Side-chain changes in a minibinder against phosphoribosyl-AMP cyclohydrolase

The target was a bacterial phosphoribosyl-AMP cyclohydrolase.

Target sequence: MKEKTYIEADGREGTPVGIEDLKFDDRGLIPAIVQDADTKQVLTLAYMNAESLRRTLAIGQTVFWSRSRQEYWHKGETSGNFQHVTRIIADCDRDALVVLVHPDGPACHLGTVSCFNYPVREEETK

Starting binder sequence: QEFFFLPLEERSRLYLAGREEAERQGISDEEFKEAMIELKEAEAHPGPLSPEEQARYERNLALVSRVLEEARRRQ

A model of the two together, with the target as the first chain:
Amino acid sequence: MKEKTYIEADGREGTPVGIEDLKFDDRGLIPAIVQDADTKQVLTLAYMNAESLRRTLAIGQTVFWSRSRQEYWHKGETSGNFQHVTRIIADCDRDALVVLVHPDGPACHLGTVSCFNYPVREEETK
Amino acid sequence: QEFFFLPLEERSRLYLAGREEAERQGISDEEFKEAMIELKEAEAHPGPLSPEEQARYERNLALVSRVLEEARRRQ
């Protein structure tokens, strides 16, 4: 007897959620994992508040909340490296997002495609 | 208005074409972006608008419509 409904991680979706269903942290922020919609490479981790997410949905491009500058940050506005959003997906607890994008250029301020280029070492070998 | 029913990526690309057209019409990037954001916010909040909210909605709609109609024509 099979009682469990399984949603496949690679494409099956749960019930859509609204911004009001998201769990923002005590600073009003939700982490957003930015991922290439085609290659599936994780590009960067940034933060959104409810308003930056609304702006993102309004224009179809990522708008983050900069924790250090305490201001909205429209990715690509200066560099031209816009991130065209294809989908936004909340996790099972609604406390994190994956933002799938087609990037116009490097996602990292260091000029690389992704910010995640630094392996964490396990041992002091070599 | 119809703009907000486009898939997100199509919305993004028309938005950028709109920014180019807004510049040609003497409308700053920030002014165009704010108008788009405010229109989306108004659509998300059901119920009657105050006279001031209605006036702002109509100004934003006129601005965005003028820009996006021309941007679509150029595509």
């Amino acid at each position: 007897m099979k009682e469990k409904t399984y949603i496949e991680a690679d494409g099956r979706e749960g019930t859509p959620v609204g911004i009001e269903d998201l769990k923002f942290d005590d600073r009003g922020l939700i982490p957003a994992i930015v991922q290439d919609a085609d290659t599936k490479q994780v590009l960067t981790l940034a933060y959104m508040n409810a308003e930056s997410l609304r702006r993102t949905l309004a224009i179809g491009q990522t708008v983050f909340w900069s924790r250090s500058r305490q201001e909205y940050w429209h990715k690509g506005e200066t560099s031209g490296n816009f991130q065209h959003v294809t989908r936004i997906i909340a996790d099972c607890d609604r406390d994190a997002l994956v933002v799938l994008v087609h990037p116009d250029g490097p996602a990292c301020h260091l000029g690389t495609v992704s910010c995640f280029n630094y392996p964490v070492r396990e041992e002091e070998t070599k | 208005q119809e703009f907000f029913f486009l898939p997100l990526e199509e919305r993004s690309r028309l938005y950028l074409a709109g920014r180019e057209e807004a510049e040609r019409q003497g409308i700053s990037d920030e002014e165009f972006k704010e108008a788009m954001i405010e229109l989306k916010e108004a659509e998300a909040h059901p119920g009657p608008l105050s006279p001031e909210e209605q006036a702002r909605y109509e100004r934003n709609l006129a601005l965005v419509s003028r820009v996006l109609e021309e941007a679509r024509r150029r595509q």

Every structure and binding outcome described here was computed, not measured.

1. The first round tested S12Q in binder helix 1, where the serine lay against target G60 and H84 and hydrogen-bonded to Q61 and H84. Against the parent (the best design so far, here the starting one), S12Q likely lost on binding by a wide margin. The variant could not be placed reliably on the target, perhaps because glutamine was too long for the space serine occupied.

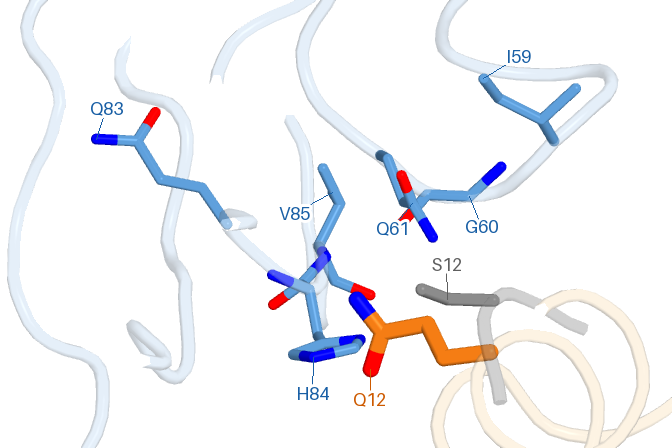
S12Q overlaid on the parent's pose near target G60, Q61 and H84, with the old side chain gray, the new one orange and target residues blue. The close-ups each come from a single predicted structure, whose polar contacts are dashed; a bond that most other predictions lack is treated as absent in the text.

2. L8F enlarged a helix 1 leucine that rested on target L57 and V85. The prediction was that it weakened binding. Phenylalanine kept those partners and reached target T86 and R87, while binder R11 gained contact with target I59 and binder S12 bonded to the target's G60 backbone. These added contacts did not explain the loss, though the rigid ring may have fitted less comfortably.

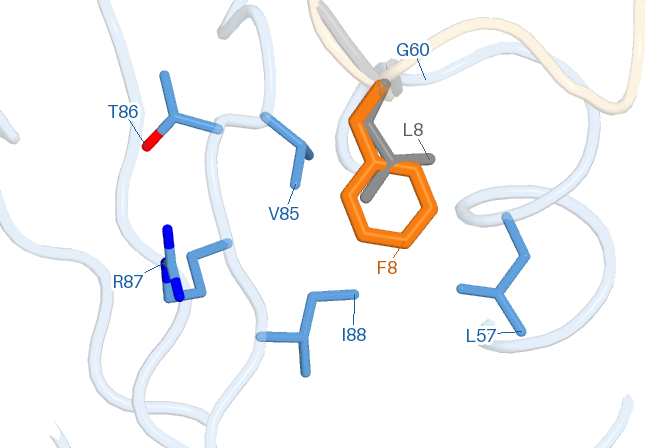
L8F beside target L57, V85, T86 and R87.

3. S12Y put an aromatic ring in place of the serine nestled among target G60, Q61 and H84. In this mutant, predicted binding was greatly diminished. No dependable bound arrangement emerged. Tyrosine retains a hydroxyl but carries it on a far larger frame, so crowding was again a plausible cause.

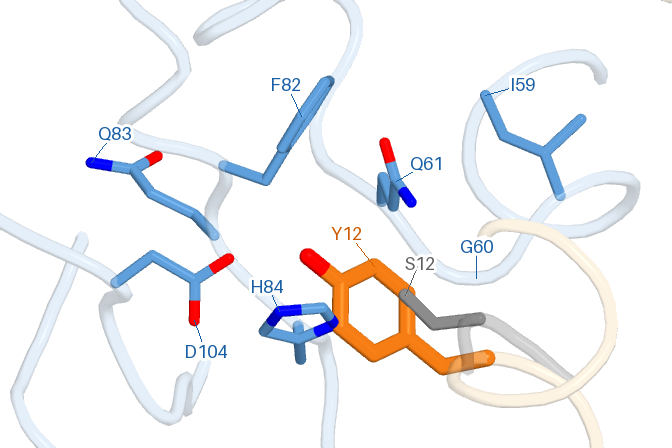
S12Y overlaid on the parent's pose near target G60, Q61, F82 and H84.

4. E20R reversed the charge of a helix 1 residue that had no lasting contact with the target. Against the parent, it likely won on binding and was carried forward. Arginine also stayed clear of the target, but binder S12 gained a hydrogen bond to the backbone of target G60. The benefit was presumably indirect, through the binder's charge or the seating of its helix.

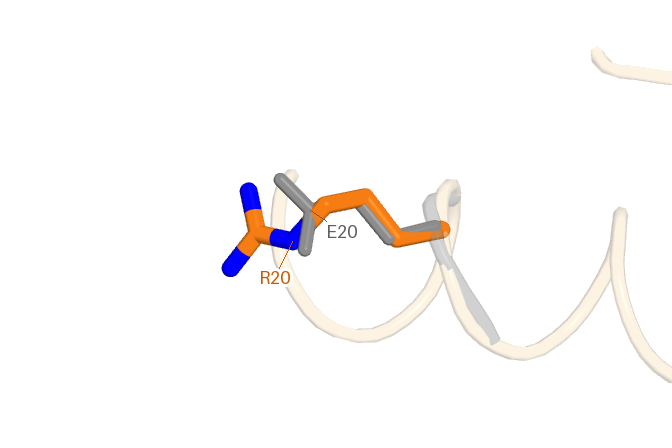
E20R, with no target residue close enough to draw.

5. E23A/P48E/L61R changed helix 1, a loop and helix 3, respectively, at positions without persistent target contacts. The combination was predicted to strengthen binding and became the parent. None of the new residues engaged the target either, so the contacts offered no explanation, and no single change could be credited.

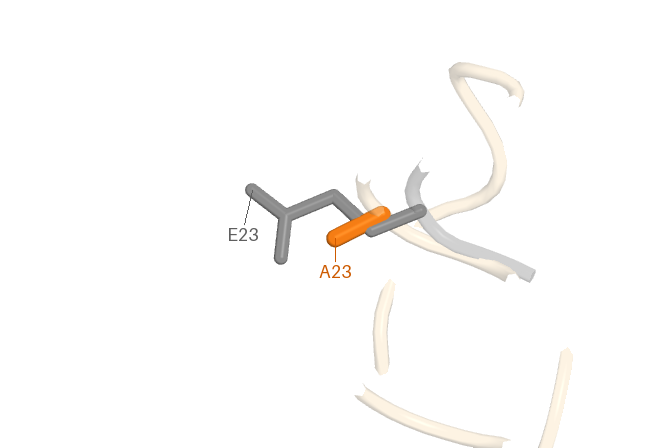
E23A, with no target residue close enough to draw.

6. P46A replaced a binder loop proline that had no regular partner on the target. Modelled binding was roughly preserved, and the parent was kept. Alanine found no partner either, suggesting that the interface depended little on proline's stiffening of this loop.

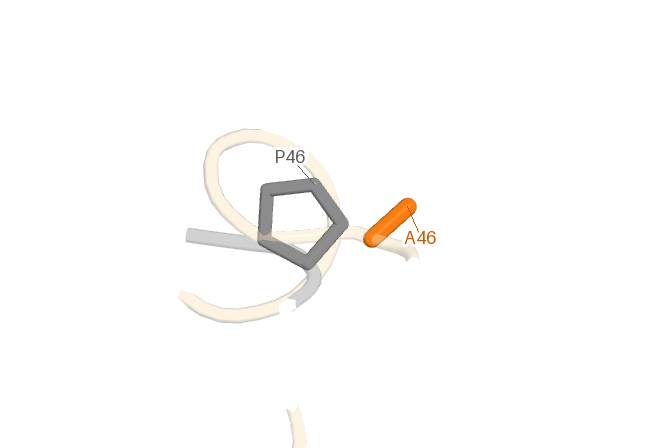
P46A, with no target residue close enough to draw.

7. F4W/R11L/R19Y altered a loop phenylalanine touching target A58 and two helix 1 arginines. Binder R11 had hydrogen-bonded to the target's L57 backbone and leaned on I59, while binder R19 lay against target F82. Compared with the parent, the variant likely lost heavily on binding. It yielded no trustworthy complex. Leucine's side chain cannot supply arginine's hydrogen bond, but either new aromatic residue could also have been responsible.

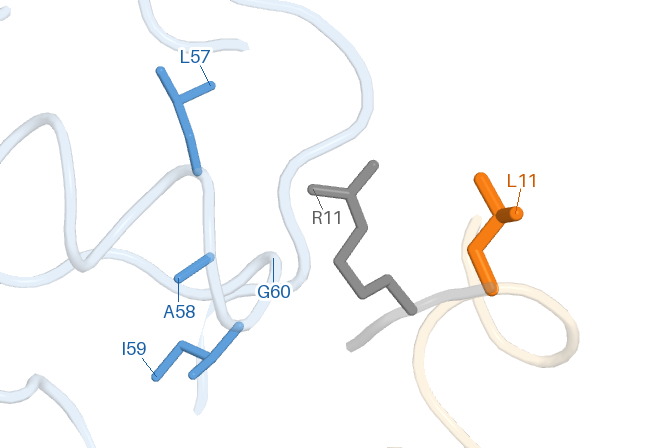
R11L overlaid on the parent's pose near target L57, A58, I59 and G60.

8. E9M replaced a helix 1 glutamate that contacted target H84, T86 and H102, hydrogen-bonded to H102, and made a backbone-to-backbone bond with V85. The calculations suggested that it weakened binding severely. Methionine kept the packing and the backbone pairing but lost the H102 hydrogen bond, and the backbone of binder S12 let go of target Q61. Filling the space was apparently insufficient without the carboxylate.

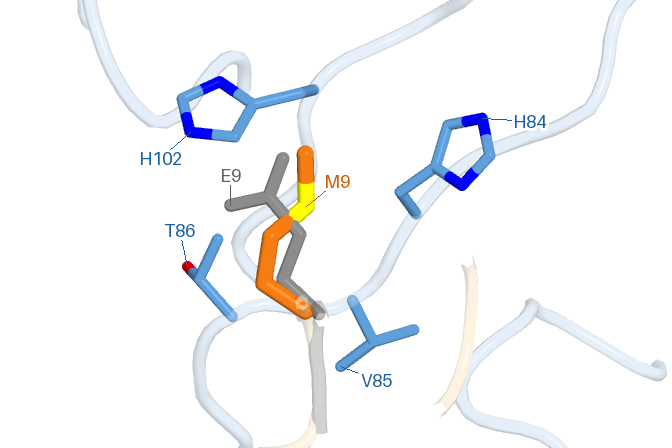
E9M beside target H84, V85, T86 and H102.

9. S12Q was tested on the updated parent, whose serine hydrogen-bonded to the backbones of target I59 and G60 as well as to Q61 and H84. The mutant's expected binding was sharply diminished. As in round 1, its position on the target was uncertain. Glutamine's amide probably extended too far to reproduce this close-range network.

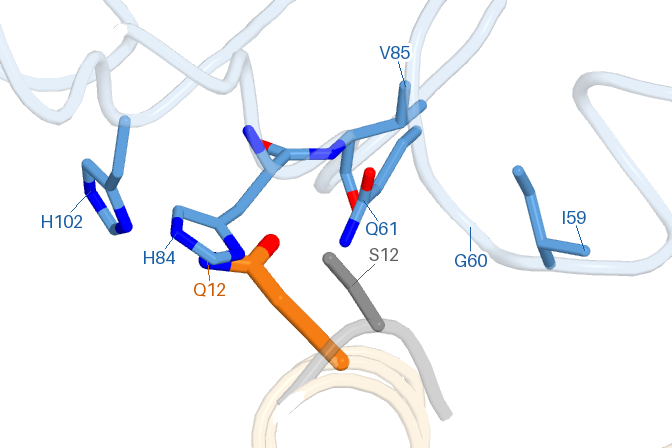
S12Q overlaid on the parent's pose near target I59, G60, Q61 and H84.

10. S12Y replaced the same serine, held by target I59, G60, Q61 and H84. Against the parent, it likely lost badly on binding. No convincing placement was found, consistent with a site too tight for a ring.

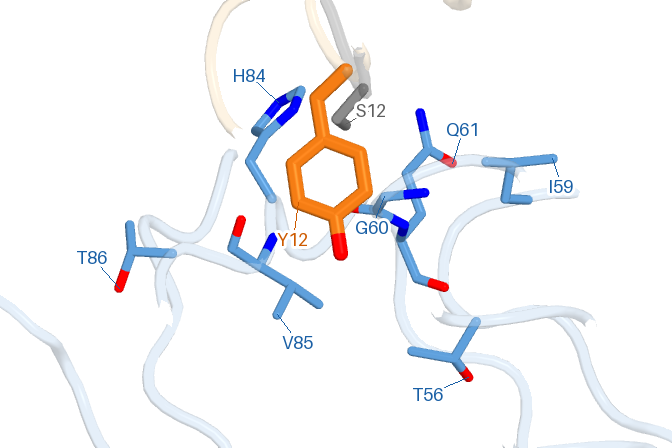
S12Y overlaid on the parent's pose near target I59, G60, Q61 and H84.

11. E9L substituted a branched hydrocarbon for the glutamate that lay along target H84 and T86 and bonded to V85 and H102. It was predicted to weaken binding greatly. Leucine retained the V85 backbone bond and touched H84 and H102, but gave up T86 and the H102 hydrogen bond. Binder R11 also left target I59, and binder S12 lost its backbone bond to target Q61. As with methionine, the missing carboxylate seemed the likeliest cause.

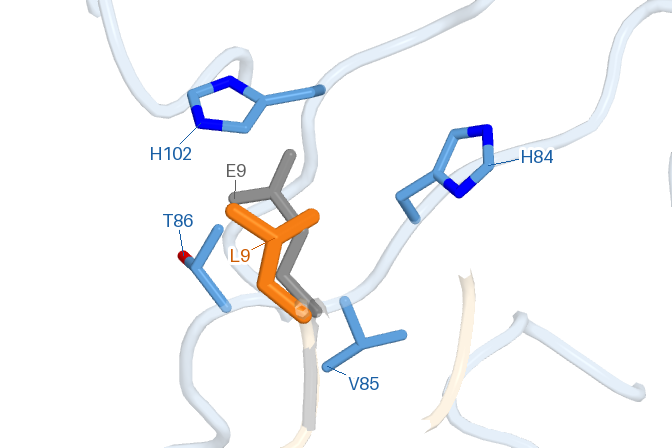
E9L beside target H84, V85, T86 and H102.

12. R11Q shortened and neutralized the arginine that bonded to the target's L57 backbone and rested on I59. Computed binding in the mutant was much diminished. Glutamine only grazed target L57, A58 and I59, and a new contact between binder K40 and target L57 did not compensate. Arginine probably supplied the reach needed to donate a hydrogen bond to the backbone carbonyl.

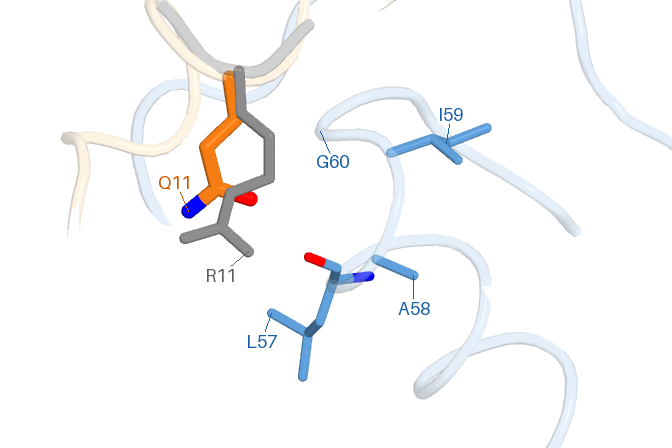
R11Q beside target L57, A58, I59 and G60.

13. M36I changed a helix 2 methionine that made no sustained contact with the target. Set against the parent, it likely won on binding and was carried forward. Isoleucine brushed target A58 and I59. A compact, less flexible side chain may have suited the edge of this nonpolar patch, although such light contact was thin evidence.

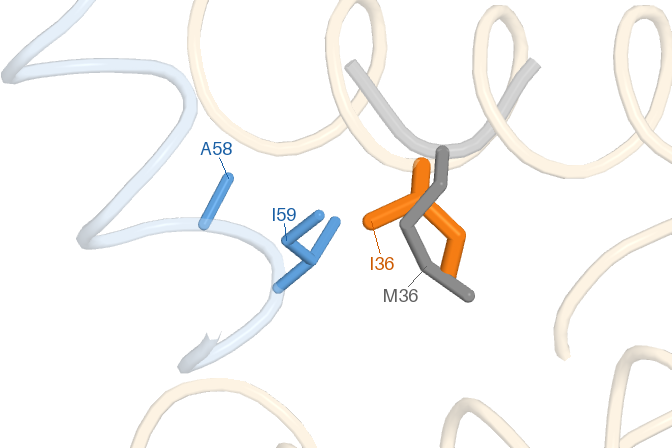
M36I beside target A58 and I59.

14. I36V trimmed a carbon from the isoleucine that skimmed target A58 and I59. The prediction left binding essentially unchanged, and isoleucine stayed. Valine made the same faint contacts, suggesting that either beta-branched residue could serve.

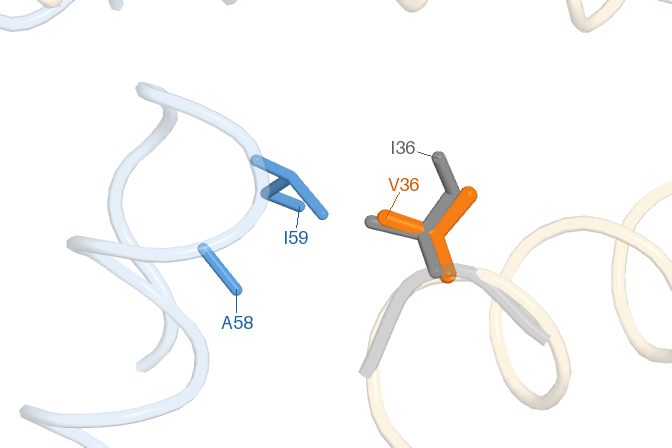
I36V beside target A58 and I59.

15. E9D/R13M/K33R changed the glutamate bonded to target H102, a helix 1 arginine lying on target H84, and a helix 2 lysine engaging target H74 and E77. Predicted binding was strongly diminished. Aspartate kept target V85 and T86 but lost H84 and H102; methionine still touched H84; arginine held E77 but not H74. The shorter acid may have cost the most, though this round did not isolate it.

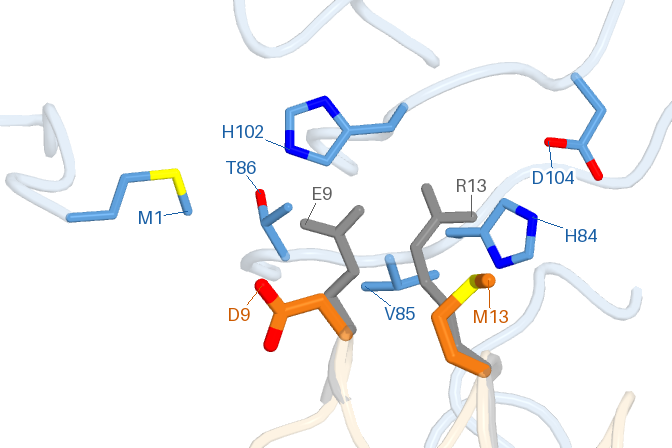
E9D and R13M near target H84, V85, T86 and H102.

16. L8M/R11I/L16K altered helix 1 residues that touched target L57 and V85, L57 and I59, and F82, respectively. Against the parent, the combination likely lost a great deal of binding. Methionine kept leucine's partners, lysine kept F82 and added a salt bridge to target D104, and binder Y15 gained target Q61 and H74. Isoleucine touched I59 but lacked the L57 backbone bond. Round 12 made that loss a reasonable suspect, without clearing the other changes.

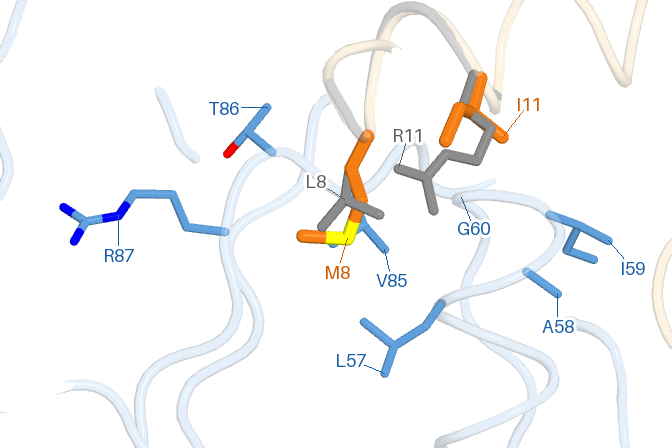
L8M and R11I near target L57, I59 and V85.

17. K33R alone replaced the lysine that hydrogen-bonded to target H74 and formed a salt bridge with E77. The expectation from modelling was that it weakened binding. The salt bridge survived but the H74 bond did not, which probably outweighed any relief from binder E30 no longer lying near the like-charged target E77. The drop was smaller than in round 15, implying that the other changes there also contributed.

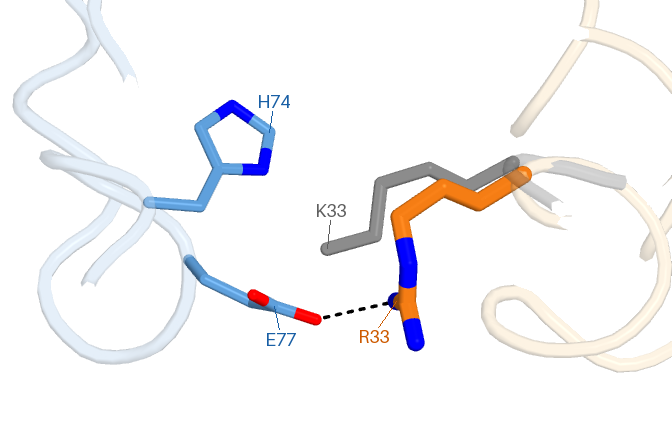
K33R beside target H74 and E77.

18. S12Y was tested in the parent carrying I36, where serine bonded to target G60, Q61 and H84. The mutant's modelled binding was drastically diminished. Once more no reliable complex formed in the prediction, suggesting that the accumulated changes had opened no room here.

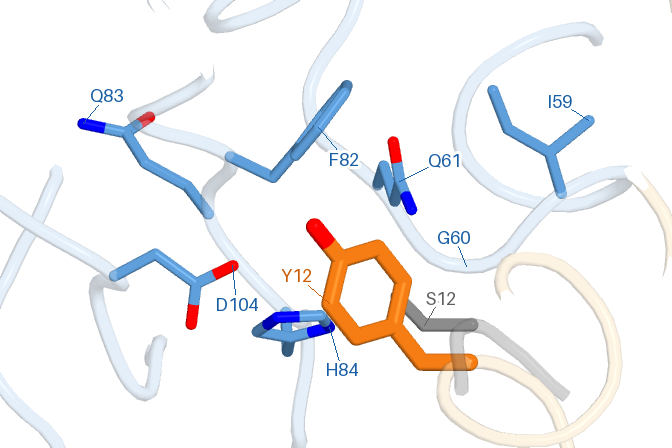
S12Y overlaid on the parent's pose near target G60, Q61, F82 and H84.

19. R13I replaced the helix 1 arginine resting on target H84. It likely tied with the parent on binding and was not adopted. Isoleucine scarcely reached H84, binder F4 left target A58, and binder S12 lost its bond to the target's G60 backbone. These contacts therefore appeared dispensable in this setting.

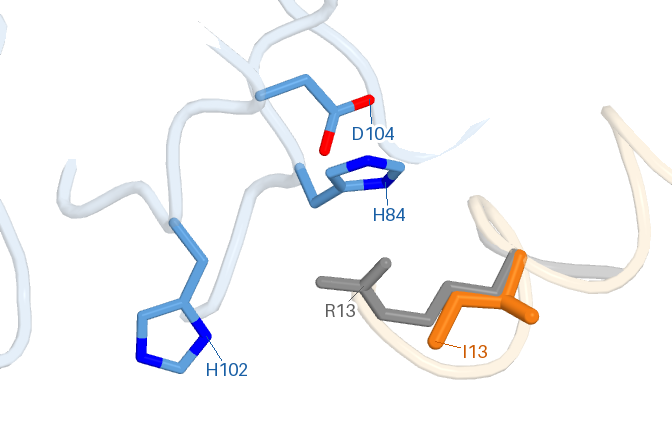
R13I near target H84, H102 and D104.

The best design came from round 13 and carried E20R/E23A/M36I/P48E/L61R. It was predicted to bind far better than the starting design, with a confidently modelled interface.

Final binder sequence: QEFFFLPLEERSRLYLAGRREAARQGISDEEFKEAIIELKEAEAHPGELSPEEQARYERNRALVSRVLEEARRRQ

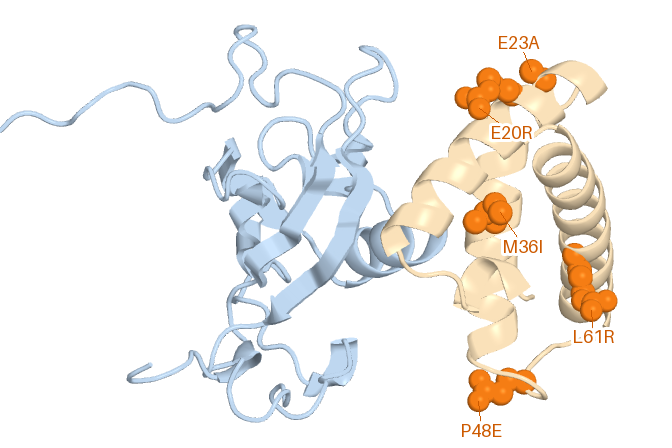
The final complex, with the target pale blue, the binder pale orange and side chains that differ from the start as orange spheres.

For this target, the predictions favored a binder anchored by closely fitted polar residues on helix 1: glutamate at position 9 to reach target H102, arginine at 11 to bond to the target's L57 backbone, and a small serine at 12 among target G60, Q61 and H84. They preferred leucine to phenylalanine at binder position 8, and lysine to arginine at 33, where lysine engaged both target H74 and E77. Isoleucine or valine suited position 36 beside target A58 and I59, while position 13 accepted arginine or isoleucine.

The predictions disfavored larger residues at binder position 12, nonpolar residues at 9 and a shorter side chain at 11, and extra contacts alone did not ensure improvement. All the predicted gains came from changes at the rim of the interface or away from it, with the central hydrogen-bonding residues left in place.